Interviewer: The target is a GP-PDE domain-containing protein from Helicobacter: MIIIGHKAIAYSSFVKITSIDEISSTNQSCIVWFDSSTFTQEEGLELAKHCCEYEVRYAVMIYTLSDLLLYAALLPQYLIIPKSVQHKAKQYQAIIEHYLLDCKLLCVIKSNAQLAKIAQMGIDGVIFKQVLDNIPSLQH

The starting design is a 66-residue minibinder: QPPPPESAESRKAALRRRKRRARRALPIASTSPPGSPRMIRRLFALLEEMRQQKIARLREAARRSQ

Backbone model:
């Protein structure tokens, strides 16, 4: 199981973006990410297509089946689901596995107490909410 | 514990081919209605095509490694 944001495990930084222009200011070692719910479908597709085209490692937070199918075709490194979508996690994971997609599914968690539950669901991994909030306290 | 190792070069080549294919061959236009049953069926069909292409690529790679 992938674990992003645990103190004992090295992980890539995640940088939230709101436009294509912000991508150029990010370190190439970072994963850029955006929340699909804060954009129209057309705007979110534009961001994802840019990342795919220019080989930018990226992740997308998704909320619906149609967004899963749409963004999976655009080769994100991760698809992220918030707690409010966690009840769909097994369905989404099964789709990713059936279609041999390379993207990994991450459930957002707040604490280590949630790890065992997600591990029992057979999900690719988890990401701590603080990593998405860009809080550097884990480094210092 | 993970897996290594097909080869790092083979993975890079696969990613670059996907990027080019995604750029040229995206059947989903930015003007398509979001979330419609027709759009969902088209997206599943696209993923099935991508799955079949991946299977063919893996068979070709296995044949070349003999």
């Amino acid at each position: 199981m992938i674990i992003i944001g645990h103190k004992a495990i090295a992980y890539s930084s995640f940088v939230k973006i709101t436009s294509i222009d912000e991508i150029s200011s990010t370190n190439q070692s970072c994963i850029v990410w955006f929340d699909s719910s804060t954009f129209t479908q057309e705007e979110g597709l534009e961001l994802a297509k840019h990342c795919c085209e220019y080989e930018v490692r990226y992740a997308v937070m998704i909320y619906t089946l149609s967004d899963l199918l749409l963004y999976a075709a655009l080769l994100p490194q991760y698809l992220i689901i918030p707690k409010s979508v966690q009840h769909k996690a097994k369905q989404y994971q099964a789709i990713i596995e059936h279609y041999l997609l390379d993207c990994k599914l991450l459930c957002v968690i707040k604490s280590n107490a949630q790890l065992a539950k997600i591990a029992q669901m057979g999900i690719d991994g988890v990401i701590f909410k603080q990593v998405l909030d860009n809080i550097p306290s884990l480094q210092h | 514990q993970p897996p290594p190792p097909e080869s790092a070069e083979s993975r890079k080549a696969a990613l670059r081919r996907r990027k080019r294919r995604a750029r040229r061959a995206l059947p989903i236009a930015s003007t398509s209605p979001p979330g419609s049953p027709r759009m969902i069926r088209r997206l599943f069909a696209l993923l099935e095509e991508m799955r079949q292409q991946k299977i063919a690529r893996l068979r070709e790679a296995a044949r070349r490694s003999q």

Where does it sit?

Designer: On a largely helical surface. The binder's second helix lies across target Leu69, Leu70, Ala73, Tyr99 and Leu100, while its first helix touches target Leu74 and its connecting loop meets target Gln41. The structures, and whether a change strengthens, weakens or preserves binding, are computed rather than measured.

Interviewer: Each step alters the best design so far and is compared with it. In G35L/L43F, the binder's loop glycine grazes target Ser66, and its leucine rests on target Leu69 and Leu70. Is predicted binding enhanced?

Designer: No, greatly diminished, with no reliable placement for the binder. Phenylalanine may be too bulky, or the loop may need glycine's flexibility.

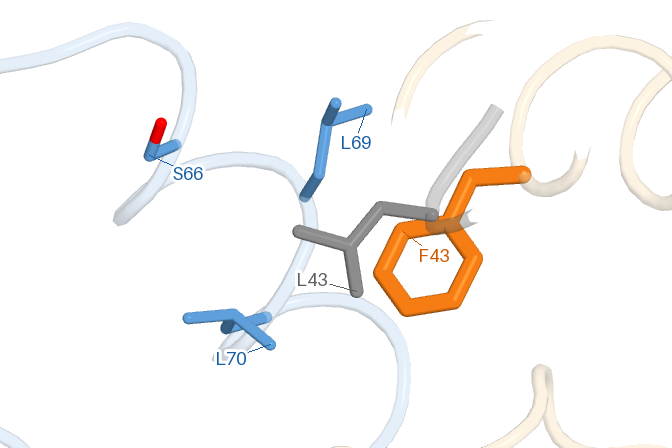
L43F beside target Ser66, Leu69 and Leu70, with the old side chain gray, the new one orange and target residues blue. Only one of the repeated predictions is pictured each time, with dashes for its possible hydrogen bonds; a bond that most other predictions lack is treated as absent in the text.

Interviewer: R20E/A22M changes the first helix, where the arginine has no lasting contact and the alanine brushes target Cys52. Is it true that binding would be unaffected?

Designer: No, predicted binding rises, and both substitutions are kept. Binder Met22 reaches target Lys49, Cys52 and Leu74, and the binder shifts, adding contacts with target Leu75 and Gln41. Methionine plausibly fills space that alanine leaves empty, though the charge reversal may contribute.

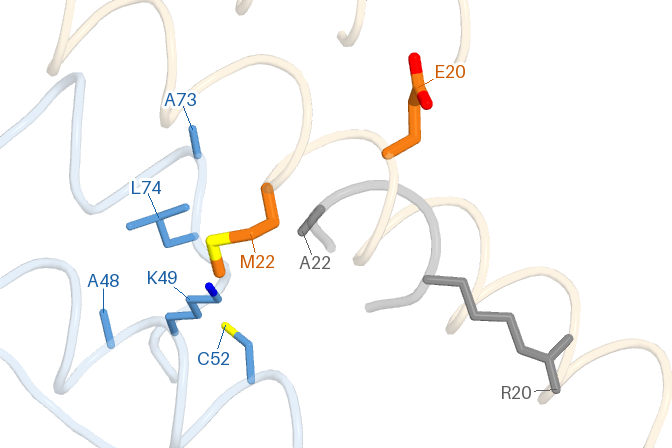
R20E/A22M with target Lys49, Cys52 and Leu74.

Interviewer: F44M/R51Y replaces a second-helix phenylalanine touching target Leu65, Leu69 and Tyr99, and an arginine that lies along target His98, Tyr99 and Leu100, hydrogen-bonding to the His98 backbone. True or false: it would outperform the best design so far.

Designer: False, it is predicted to underperform badly, and no dependable pose emerges. Losing the aromatic packing, the arginine's hydrogen bond or both could be responsible.

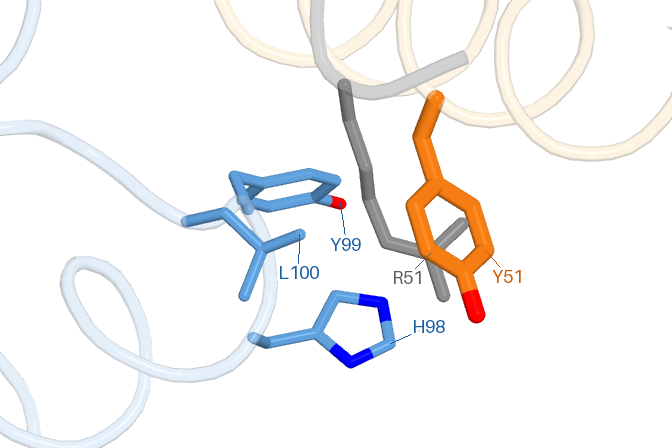
R51Y with target His98, Tyr99 and Leu100.

Interviewer: Binder Met39, in the second helix, leans on target Gln41. Is M39Q harmful or helpful?

Designer: Helpful, by the prediction, so it carries forward. The glutamine hydrogen-bonds to target Gln41, which loses its bond to the backbone of binder Ala29. The first helix gains packing against target Glu42, Leu45 and Ala48. An amide probably suits this polar partner better than methionine does.

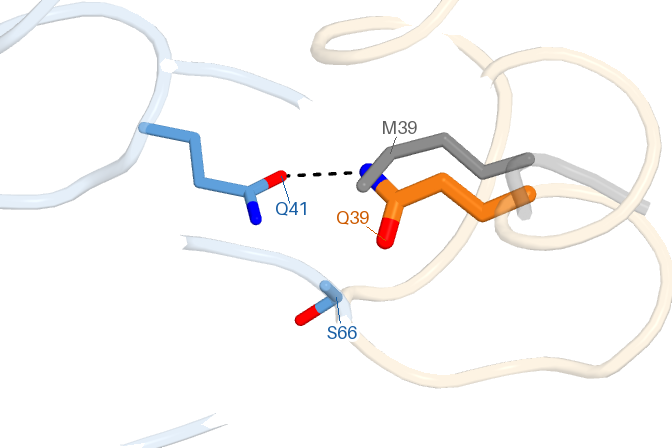
M39Q with target Gln41 and Ser66.

Interviewer: A25G/Q39L replaces that glutamine and a first-helix alanine touching target Leu45. Verdict?

Designer: Strongly detrimental to predicted binding. Glycine loses the contact, leucine only skims target Gln41, and the binder moves. Leucine's side chain cannot hydrogen-bond and glycine tends to loosen helices, so either could be costly.

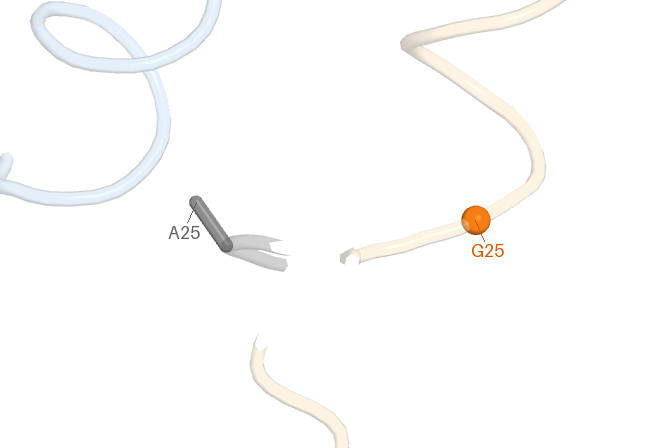
A25G, with the old binder overlaid on the new pose.

Interviewer: R18Q/R21N removes two first-helix arginines. Binder Arg18 touches target Cys52, while binder Arg21 touches target Leu75 and hydrogen-bonds to the target's Ala73 backbone. Is binding enhanced?

Designer: Yes, enhanced in the model, and both are kept. The asparagine preserves that bond but gives up the packing. The glutamine still touches target Cys52 and adds both packing and a backbone hydrogen bond at target Leu75. Shorter amides may fit this exposed backbone more neatly.

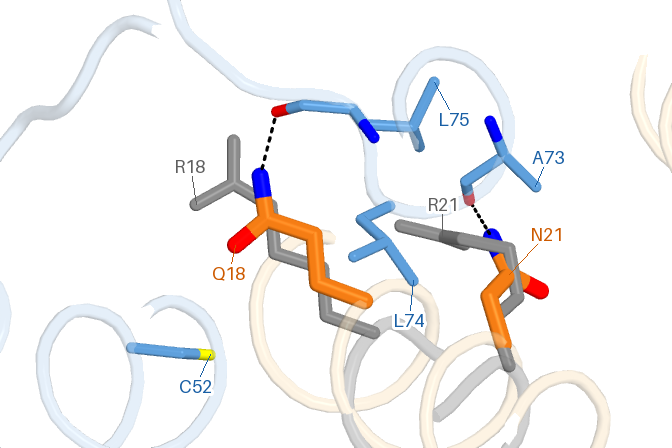
R18Q/R21N with target Cys52, Ala73 and Leu75.

Interviewer: Earlier in that helix, binder Lys12 has no regular partner and binder Leu15 touches target Glu55. Is it true that K12A/L15K would leave binding unaffected?

Designer: Yes, predicted binding is essentially unaffected, so neither is kept. The new lysine touches target Cys52 and forms a salt bridge with target Glu55. The cost of pulling water away from the charges may cancel the gain.

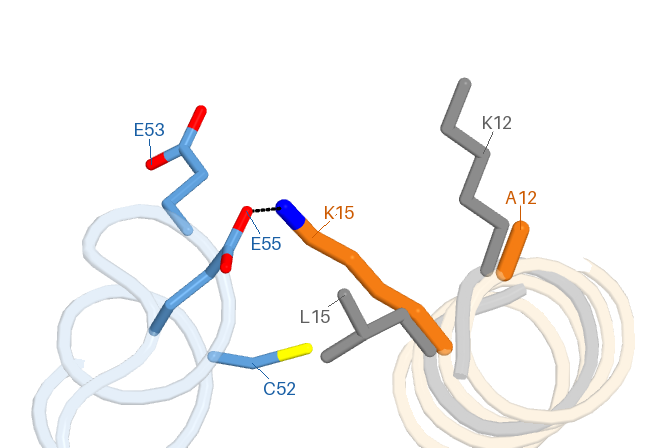
K12A/L15K with target Cys52, Glu53 and Glu55.

Interviewer: A13E/S65A changes one residue in each helix, neither in steady contact with the target. True or false: it would outperform the best design so far.

Designer: False, the two are expected to tie. The replacements don't engage the target either, which probably explains it.

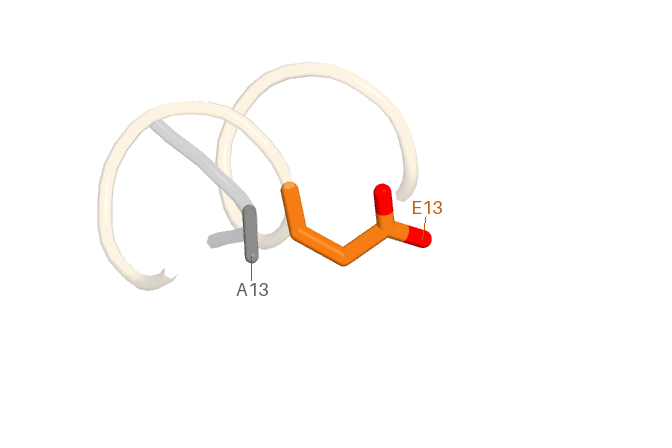
A13E, with no target residue near enough to draw.

Interviewer: E9A/L15K replaces a first-helix glutamate with no stable contact and, again, the leucine on target Glu55. Harmful or helpful?

Designer: Neither, as computed. The alanine finds no partner, and the lysine again reaches target Cys52 and Glu55. The salt bridge seems worth about as much as the leucine's packing.

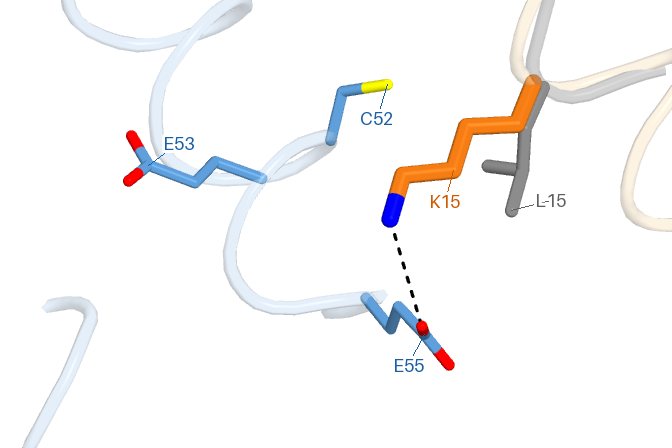
L15K with target Cys52, Glu53 and Glu55.

Interviewer: Verdict on E9A alone, removing just that unengaged glutamate?

Designer: Neutral for predicted binding, with no contact gained. That suggests it isn't masking a benefit from L15K in the previous step.

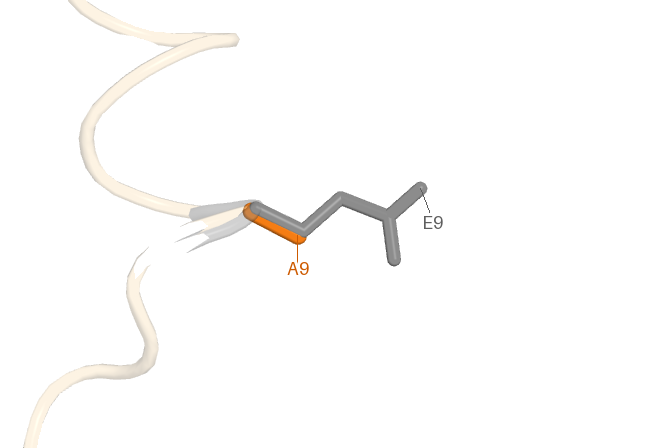
E9A, with no target residue close enough to show.

Interviewer: L43M/L47Q replaces two second-helix leucines. The first touches target Ser66, Leu69 and Leu70, the second target Leu69, Ala73, Tyr99 and Leu101. Is binding enhanced?

Designer: No, it is predicted to be sharply diminished, and the binder cannot be placed with confidence. Burying a polar glutamine in that hydrophobic patch is a likely cause, although methionine may also fit poorly.

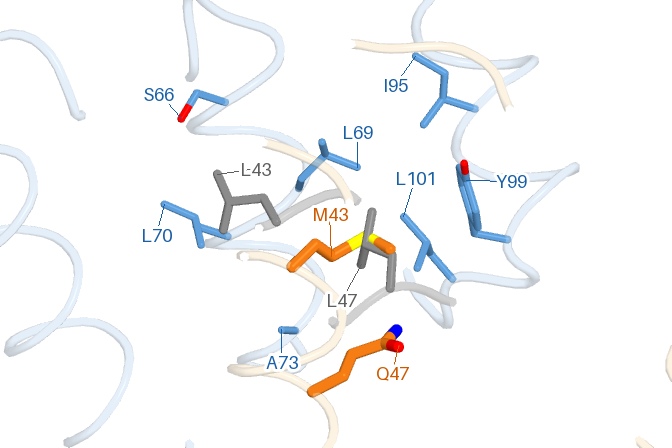
L43M/L47Q with target Leu69, Leu70, Ala73, Tyr99 and Leu101.

Interviewer: L43I/L47Y changes the same leucines on the same patch. Is it true that binding would be unaffected?

Designer: No, modelled binding drops steeply. Isoleucine retains target Leu69 and Leu70, and tyrosine keeps the leucine's partners while hydrogen-bonding to the backbones of target Leu69 and Ala73. But the pose shifts, and binder Gln18 and Asn21 lose their hydrogen bonds. The altered shapes may push the first helix out of position.

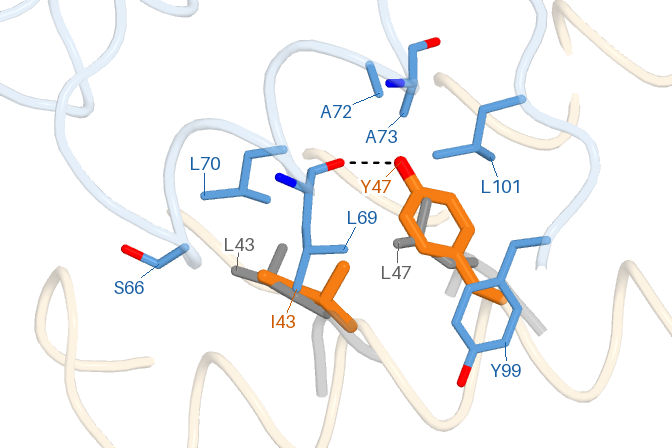
L43I/L47Y with target Leu69, Leu70, Ala73 and Tyr99.

Interviewer: Binder Ala29, late in the first helix, touches target Gln41. True or false: A29Q would outperform the best design so far.

Designer: False, the prediction is a tie. Glutamine spreads across target Gln41, Glu42 and Leu45, but binder Leu26, Ser30 and Gly35 lose contacts. It appears mostly to trade one set of interactions for another.

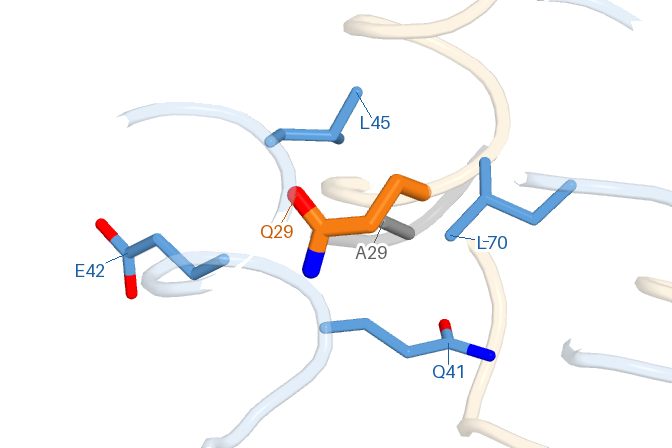
A29Q with target Gln41, Glu42 and Leu45.

Interviewer: L15R/Q18E replaces the leucine on target Glu55 and the glutamine that touches target Cys52 and Leu75, bonding to the latter's backbone. Harmful or helpful?

Designer: Neither, in the model. Arginine forms a salt bridge with target Glu55, while glutamate keeps only the packing on target Leu75, presumably because it lacks the amide's hydrogen-bond donor. The effects may cancel, or both may be small.

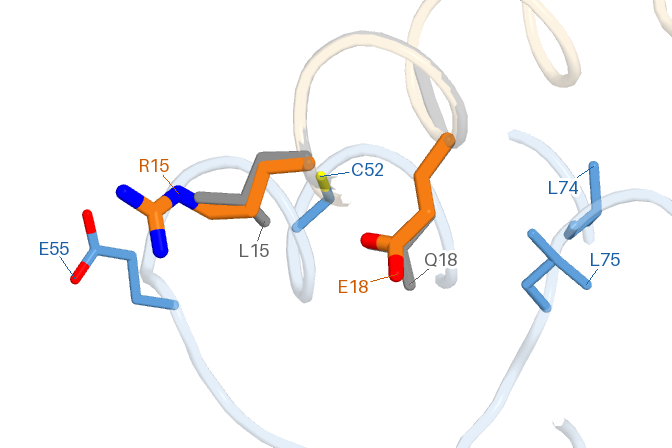
L15R/Q18E with target Cys52, Glu55 and Leu75.

Interviewer: N21F/R51E replaces the asparagine bonded to target Ala73 and the arginine lying along target His98, Tyr99 and Leu100. Verdict?

Designer: Detrimental to predicted binding. Phenylalanine settles against target Ala73 and Leu101, but glutamate makes no lasting contact and the binder shifts. Both original hydrogen bonds to the target backbone disappear, and the new packing apparently cannot compensate.

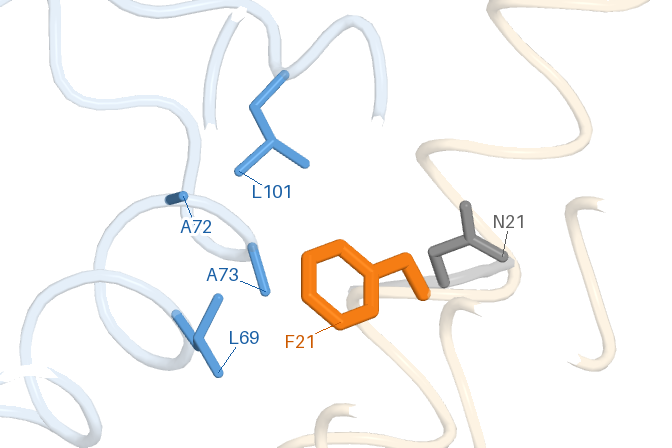
N21F near target Ala73 and Leu101, with the old binder overlaid on the new pose.

Interviewer: In the second helix, F44I/L46V replaces the phenylalanine on target Leu69 and Tyr99 and the leucine on target Ala73. Is binding enhanced?

Designer: No, computed binding is diminished. Both smaller side chains hardly reach those partners, and binder Leu43 loses target Ser66. Hydrophobicity without reach seems insufficient, and beta-branched residues also suit helices less well.

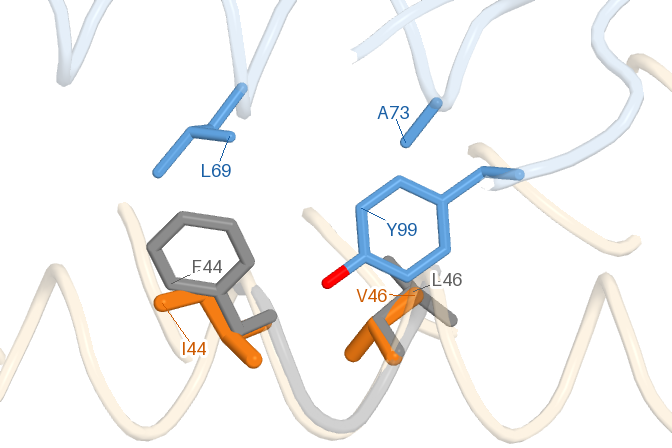
F44I/L46V with target Leu69, Ala73 and Tyr99.

Interviewer: Which design comes out best overall?

Designer: The one carrying R18Q/R20E/R21N/A22M/M39Q, predicted to bind far better than the start: QPPPPESAESRKAALRRQKENMRRALPIASTSPPGSPRQIRRLFALLEEMRQQKIARLREAARRSQ

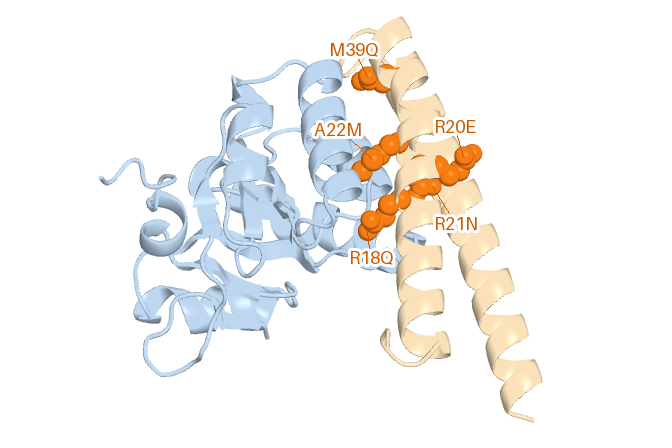
The final complex, with the target pale blue, the binder pale orange and side chains that differ from the start as orange spheres.

Interviewer: What does this target want from a binder?

Designer: The predictions favor a hydrophobic core of binder Leu43, Phe44 and Leu47 over target Leu69, Leu70, Ala73 and Tyr99, with a long nonpolar side chain like binder Met22 reaching target Cys52 and Leu74.

Around that core they favor hydrogen-bond donors. Binder Gln18, Asn21 and Arg51 meet the target backbone at Leu75, Ala73 and His98, and binder Gln39 pairs with target Gln41. Binder Lys54 forms a salt bridge with target Asp102, though no step tests it. Of the retained substitutions, only M39Q is assessed alone.

They disfavor variants that shrink or enlarge the core residues, make them polar, replace binder Arg51, or combine a helix glycine with the loss of binder Gln39, although all that evidence comes from paired substitutions. Extra salt bridges to target Glu55, and changes confined to positions outside the interface, bring no predicted gain.